Variants of a minibinder against an S24 family peptidase

Our target was an S24 family peptidase from Gammaproteobacteria.

Target sequence: MQEPKPNYGELSRYKDFTEEFALIPGYRIQVSAGHGSLNPDQLEPTRHLAFRRKWLKYRGFKEKDLAIVWAKGDSMEPTIHNNDTLVVNMERKKPSDGHIYIFRNGDELFVKRYQSMLGTWRLISDNSFYSDLDIPKEEQHQFEVVGQVVHIAKDLGD

Starting binder sequence: MLEFDEEYDWDGEPVAYIYIRVDPDDPDNIKVRLMGSFDKPDPDVREQLKESAKEALREELKR

A model of the two together, with the target as the first chain:
């Protein structure tokens, strides 16, 4: 008789869950993949996603730096679809070329791909039906880089 | 030739996570879904995992 010892929490589940999983807060703020806004001052989490700490370590993420938001709209198709789950690394606030970021301008949150154009920020919509937005250096202070989108999860249920 | 699914699997496991939502009108009603592949635990173990996730969220909210 072989006695397998899977540690699915039968013997130490309450002690082991947060040792295996990180609880990442999710916010009802829907981030436009184009135009539109939600009130960003309402940052109380309404959801949590638990990711394996092994996966966070593999990706080089720290639990405290991550947040979950949900995409709204289609301006980043085919990369991001409406209602996609976005894992945001909020430690990454200095944008680098070719990466996707959450930006805030006043009350508006939106998701774009970043390119530096000789000091100008080019915010790129991956959906070619949308125009890029160029932000000259003197206007960049009106924008906050909230963080980098580092993972996209699809909701195939709806 | 595109090999997206093979490259994704090779670069790591498909990402599995646990989705947890608190009903704002009933804070004792915590909804849990197991997303991605939590392959092969029998149904009793899956339910224990869901209950462990609920308890972990309750502890987190006390902080």
């Amino acid at each position: 008789m072989q006695e397998p010892k899977p540690n699915y929490g039968e013997l130490s589940r309450y002690k082991d869950f947060t040792e295996e999983f990180a609880l990442i807060p999710g916010y009802r703020i829907q981030v436009s993949a184009g135009h539109g806004s939600l009130n960003p001052d309402q940052l109380e989490p309404t959801r949590h996603l638990a990711f394996r700490r092994k996966w966070l370590k593999y990706r080089g993420f720290k639990e405290k730096d991550l947040a979950i938001v949900w995409a709204k709209g289609d301006s980043m198709e085919p990369t991001i679809h409406n209602n996609d789950t976005l894992v945001v690394n909020m430690e990454r606030k200095k944008p680098s070329d070719g990466h996707i970021y959450i930006f805030r301008n006043g009350d508006e949150l939106f998701v774009k791909r970043y390119q530096s154009m000789l000091g100008t920020w080019r915010l790129i919509s991956d959906n070619s039906f949308y125009s890029d937005l160029d932000i000259p250096k003197e206007e960049q202070h009106q924008f906050e880089v909230v963080g980098q989108v580092v993972h996209i999860a699809k909701d195939l249920g709806d | 030739m595109l090999e997206f699914d093979e490259e994704y699997d090779w670069d790591g496991e498909p990402v599995a996570y646990i989705y947890i939502r608190v009903d704002p009108d009933d804070p004792d009603n915590i909804k849990v879904r197991l997303m991605g592949s939590f392959d092969k635990p029998d149904p009793d173990v899956r339910e224990q995992l869901k209950e462990s996730a609920k308890e972990a969220l309750r502890e987190e909210l006390k902080r």

Every structure and binding outcome you will hear about was computed, and nothing was measured.

We begin with W10E, in a binder loop, where the tryptophan had no steady contact with the target. With W10E, the modelled complex seemed more tightly bound, and this variant became the template, the best design so far and the basis for further mutations. The glutamate lay against target Y58. The pose shifted, bringing binder F38 to target R52, while binder I18 and E55 lost their packing against target A50 and Y14, respectively. A polar side chain probably suited this loop better than a large aromatic one.

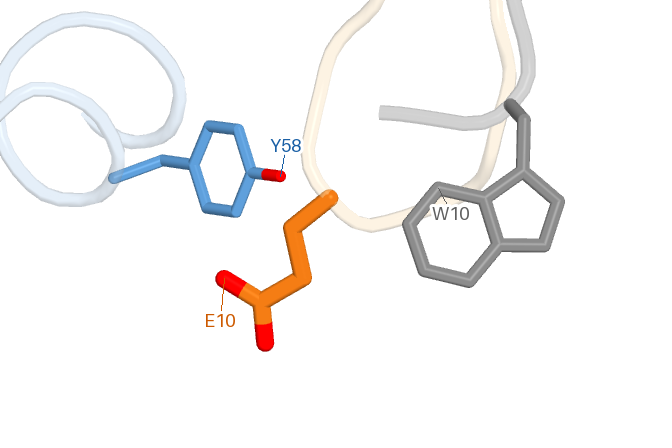
W10E beside target Y58, with the old binder laid onto the new pose, the old side chain in gray, the new one in orange and the target residue in blue. Dashes in these pictures mark polar contacts in a single prediction; the text counts only contacts that most of the models share.

The next variant combined A16I and Y17H. Binder A16, in a loop, only grazed target A50 and F51, while Y17, on the first strand, rested against target L49, F51 and A153. Should this pair be adopted, the prediction ran, the target would be held far more weakly. In a shifted pose, I16 met target Y8, and H17 touched target F51 and W55 and hydrogen-bonded to H151. Binder F38 lost target F21 and R52. Histidine may have covered the hydrophobic patch less well than tyrosine, but the two mutations were never separated.

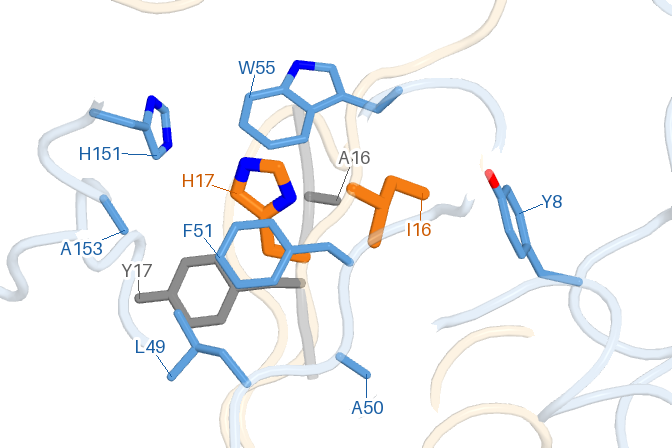
Y17H and A16I, with target Y8, L49, A50, F51, W55, H151 and A153.

Then came I20L with V45E. On the binder strand, I20 packed against target H48 and shared a backbone hydrogen bond with it, while V45, in the binder helix, just brushed target Y8. For the binder carrying both, predicted association was favored over the template, so both were carried forward. The pose moved, L20 kept both interactions with H48, and E45 found no steady partner. These contacts did not explain the gain, and this comparison alone could not assign it to either mutation.

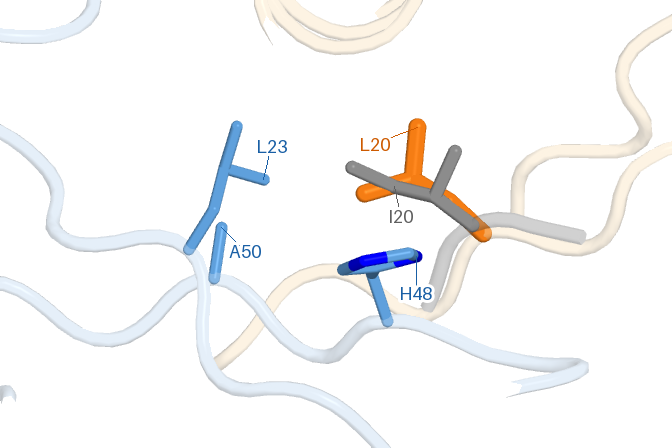
I20L, with target L23, H48 and A50.

S52Y changed a serine in the binder helix that sat against target F17. With S52Y, the modelled complex seemed about as tightly bound, and the template kept its serine. The tyrosine touched target R13 as well as F17, in an adjusted pose. Apparently a ring could be accommodated here, but the added contact brought no clear benefit.

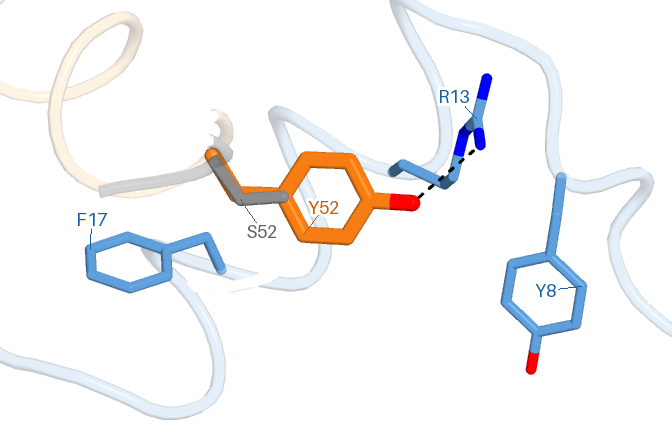
S52Y, with target Y8, R13 and F17.

Back on the binder strand, L20D replaced the leucine that leaned on target H48 and paired with its backbone. Were L20D adopted, the target would be expected to be held far more weakly. No reliable pose emerged, so I cannot give you new contacts. A likely cost was placing a charge where a hydrophobic side chain had packed, and aspartate is also a poor strand former.

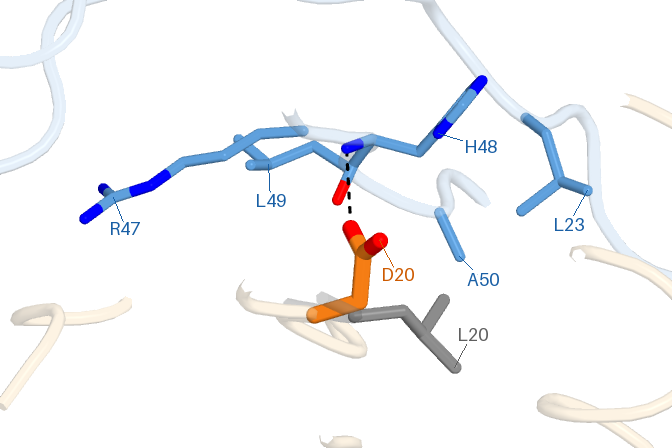
L20D, with target L23, R47, H48, L49 and A50.

L20T exchanged that same leucine, the partner of target H48, for threonine. For the binder carrying L20T, computed association was strongly disfavored relative to the template. In a shifted pose, threonine kept the backbone pairing and added a hydrogen bond to the backbone of H48, but the packing was gone. Threonine is uncharged and comfortable in strands, so the simplest reading of both substitutions was that this position needed the hydrophobic bulk of leucine or isoleucine.

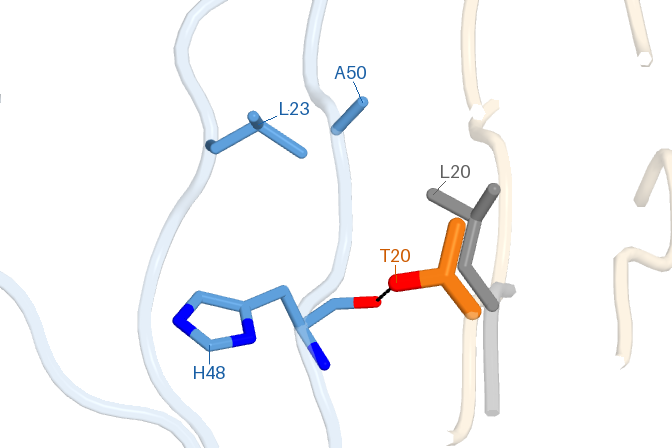
L20T, with target L23, H48 and A50.

P41L altered a binder loop proline that had no lasting contact with the target. With P41L, the predicted complex seemed more tightly bound, and this became the template. The leucine made no lasting contact either. Elsewhere, binder E10 gained packing and a salt bridge with target K54, while binder F38 left target F21 and R52. Removing proline's backbone constraint may have let the binder settle differently, though any such effect was indirect.

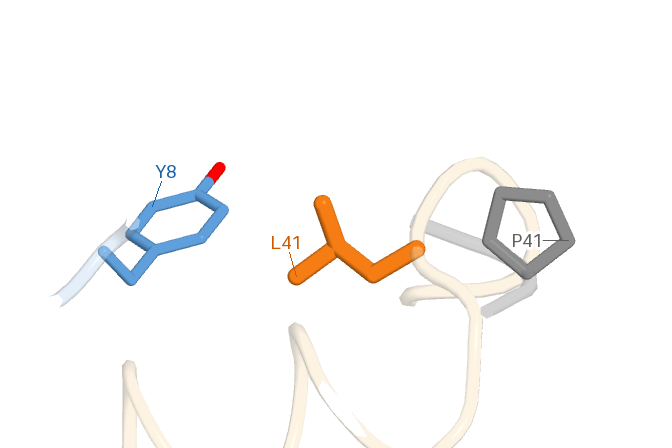
P41L, with target Y8.

Now consider V15R together with L61V. Binder V15, in a loop, nestled against target F51, W55 and H151, and L61, in the helix, lightly touched target H48. Should these be adopted, the target would, by prediction, be held much more weakly. Neither new residue kept a steady contact. As the pose changed, binder E7 formed a salt bridge with target R52 and binder Y8 hydrogen-bonded to the backbone of target K54, but binder E10 lost target K54 and Y58. I suspect that a long, charged arginine fitted poorly into valine's aromatic niche, although L61V may have contributed.

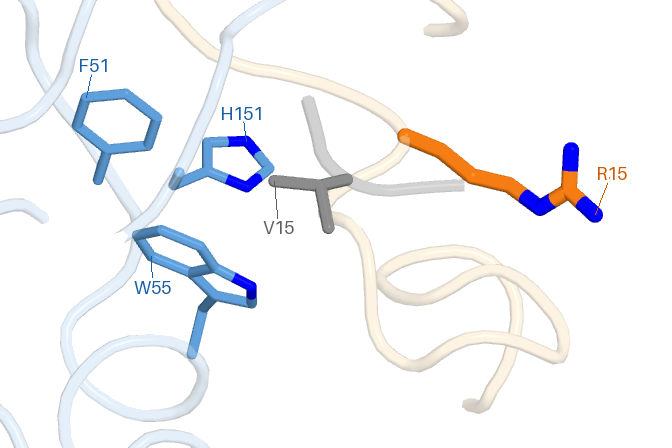
V15R, with target F51, W55 and H151.

L49F concerned a leucine in the binder helix that lay against target F17 and F21. For the binder carrying L49F, modelled association was heavily disfavored relative to the template. The phenylalanine still touched both rings, but the pose shifted. The unchanged partners did not explain so large a loss; perhaps the bigger, stiffer side chain could fit only by displacing the helix.

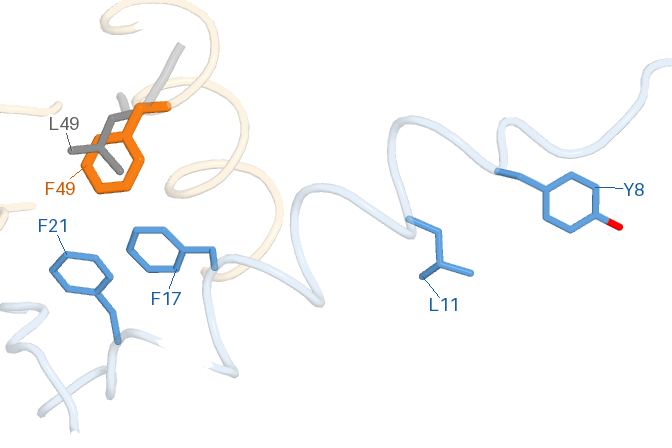
L49F, with target Y8, L11, F17 and F21.

Further along that helix, E55Q removed the charge from a glutamate that only skimmed target Y14. With E55Q, the computed complex seemed about as tightly bound, and the template stayed as it was. The glutamine settled against Y14, while binder E10 lost its salt bridge to target K54. Those changes may have cancelled, or neither may have mattered much.

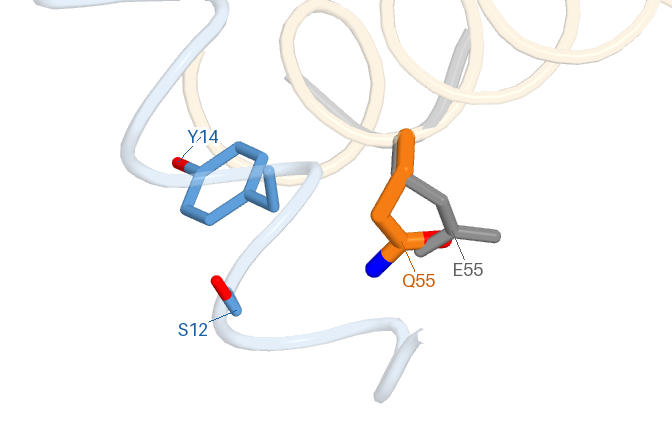
E55Q, with target S12 and Y14.

L57G, also in the binder helix, replaced a leucine that rested on target H48. Were L57G adopted, the predicted hold on the target would be far weaker. Glycine made no steady contact, and in the shifted pose binder L20 reached target L23 and binder E60 reached H48. These evidently did not compensate. Glycine probably left a gap in the packing, and its flexibility may also have destabilized the helix.

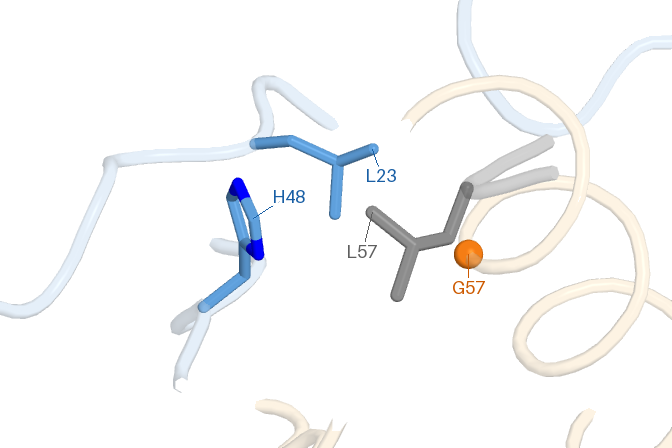
L57G, with target L23 and H48.

E10L took us back to the binder loop glutamate, which by now touched target Y58 and K54 and formed a salt bridge with the lysine. For the binder carrying E10L, predicted association was disfavored relative to the template. The pose moved, and leucine, like the earlier tryptophan, found no steady partner. Glutamate thus seemed to suit this site better than either hydrophobic residue. The salt bridge was probably only part of the reason, since W10E had helped without it and E55Q had lost it at no clear cost.

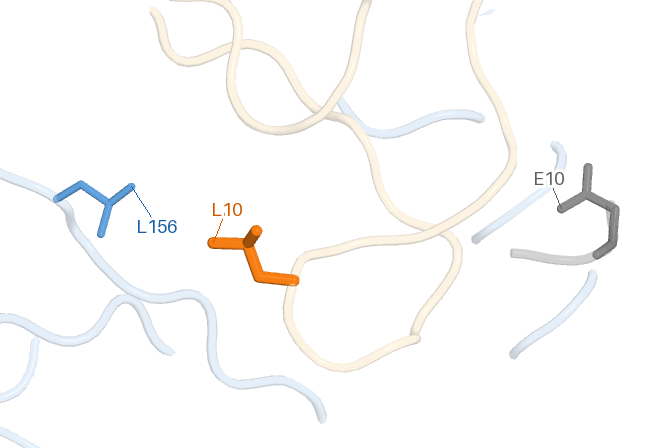
E10L and target L156, with the old binder laid onto the new pose.

I18F changed a binder strand residue that packed against target F17 and F21 and made a backbone hydrogen bond with target A50. With I18F, the modelled complex seemed more loosely bound. Phenylalanine retained all of those interactions and added packing against A50, in a shifted pose. The contacts alone did not account for the loss, but the ring may have matched the space less well than isoleucine did.

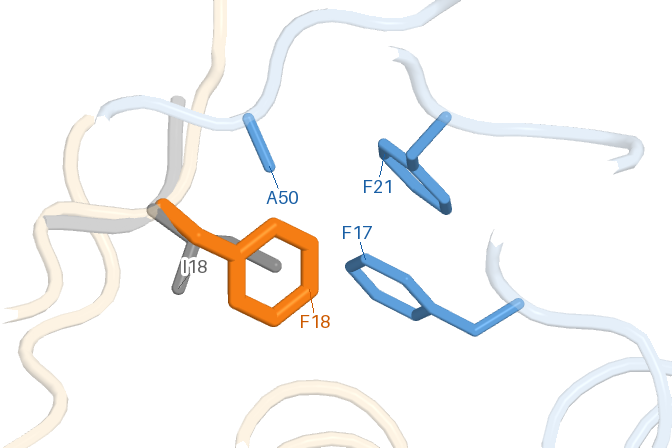
I18F, with target F17, F21 and A50.

Another variant joined E6W and Y19Q. Binder E6, in a loop, made glancing contact with target R59 and H151, while Y19, on the strand, lay across target R47 and L49 and hydrogen-bonded to R47. Should both be adopted, the target would be expected to be held far more weakly. W6 had no steady partner, and Q19 kept only L49. The pose shifted, bringing binder R33 and M35 to target D155 and binder L49 to target Y14. Meanwhile binder E10 lost its salt bridge and binder V15 lost target H151. Losing tyrosine's grip on R47 was a plausible cause, though its share could not be separated from that of E6W.

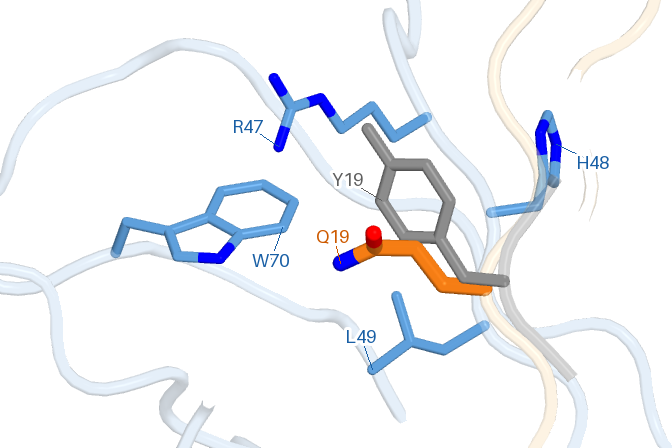
Y19Q, with target R47, H48, L49 and W70.

E45V restored the starting residue in the binder helix, where the glutamate made only faint contact with target K5 and P6. For the binder carrying E45V, computed association was disfavored relative to the template. In the altered pose, V45 and binder L49 both met target Y14, and binder S52 hydrogen-bonded to its backbone. This single change supported a role for glutamate in the earlier pair with I20L. Its charge may have suited the nearby target K5, whereas valine may have drawn the helix into a less favorable position.

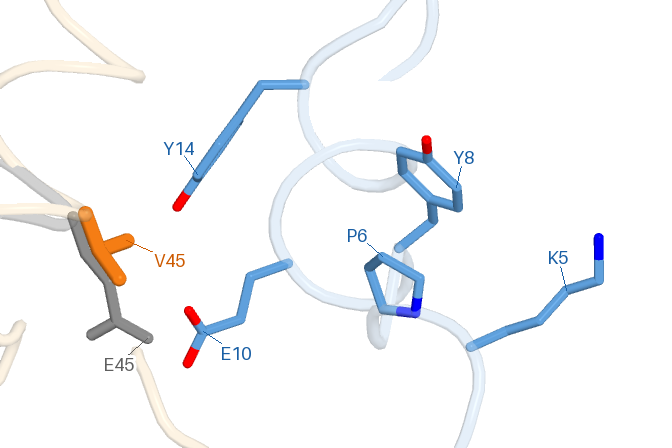
E45V, with target K5, P6, Y8, E10 and Y14.

Q48S shortened a glutamine in the binder helix that touched target N7 and Y8 and hydrogen-bonded to the backbone of that tyrosine. With Q48S, the predicted complex seemed about as tightly bound, and the template was retained. The serine merely grazed target S12, which suggested that the glutamine's contacts had contributed little overall.

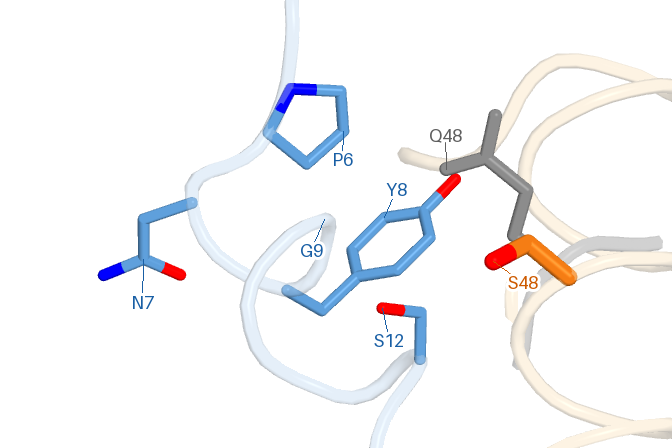
Q48S, with target P6, N7, Y8, G9 and S12.

I18M revisited the strand isoleucine that sat against target F17 and F21 and paired with the backbone of target A50. Were I18M adopted, the modelled hold on the target would be weaker. Methionine preserved those interactions and also packed against A50, while binder L20 gained target L23. As with phenylalanine, added contact did not help. Both results fitted a preference for isoleucine's compact, beta-branched shape, which also favors a strand.

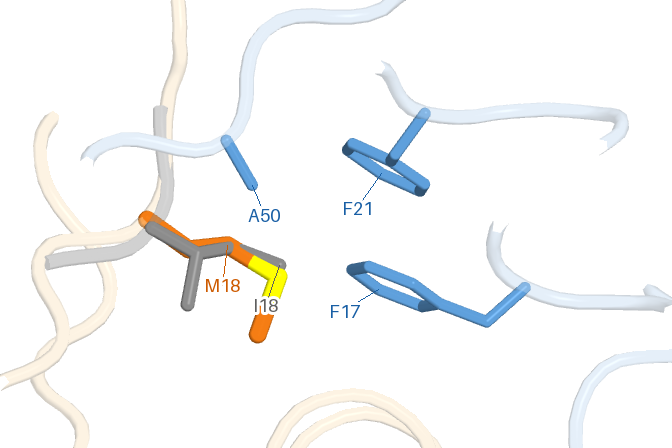
I18M, with target F17, F21 and A50.

The best design overall was therefore the template carrying W10E, I20L, P41L and V45E. It was predicted to bind far better than the starting design, and its interface was modelled with confidence.

Final binder sequence: MLEFDEEYDEDGEPVAYIYLRVDPDDPDNIKVRLMGSFDKLDPDEREQLKESAKEALREELKR

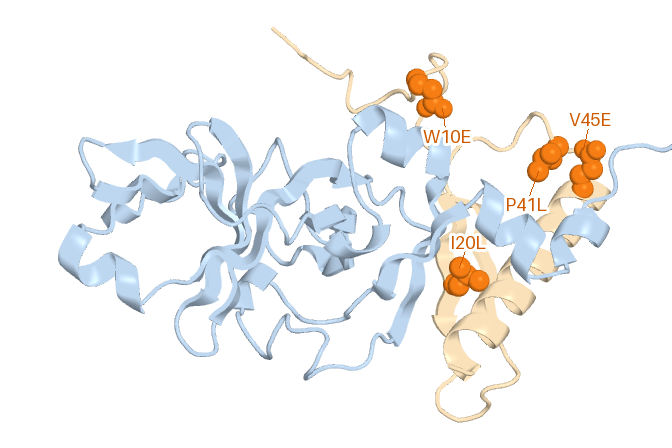
The whole final complex, with the target in pale blue, the binder in pale orange and the side chains that differ from the start as orange spheres.

So what did this target want from a binder? The predictions favored a strand paired with the backbone of target H48 and A50, with isoleucine at binder position 18 against target F17 and F21, and a hydrophobic residue such as leucine at 20. They favored keeping binder V15 against target F51, W55 and H151, Y17 over target L49 and F51, and Y19 on target R47, although the evidence for those three came from paired mutations. On the binder helix, leucine was preferred at 49, facing the target's F17 and F21, and at 57, facing its H48. Around this core, the predictions favored glutamate at binder positions 10 and 45 and leucine over proline at 41, while 48, 52 and 55 tolerated the substitutions tried.

What the predictions argued against, on the binder, was phenylalanine at 18 or 49, methionine at 18, a small polar or charged residue at 20, glycine at 57, and hydrophobic replacements for the two glutamates. Added contacts often came without tighter predicted binding, so the fit of each side chain seemed to matter more than how many neighbors it touched.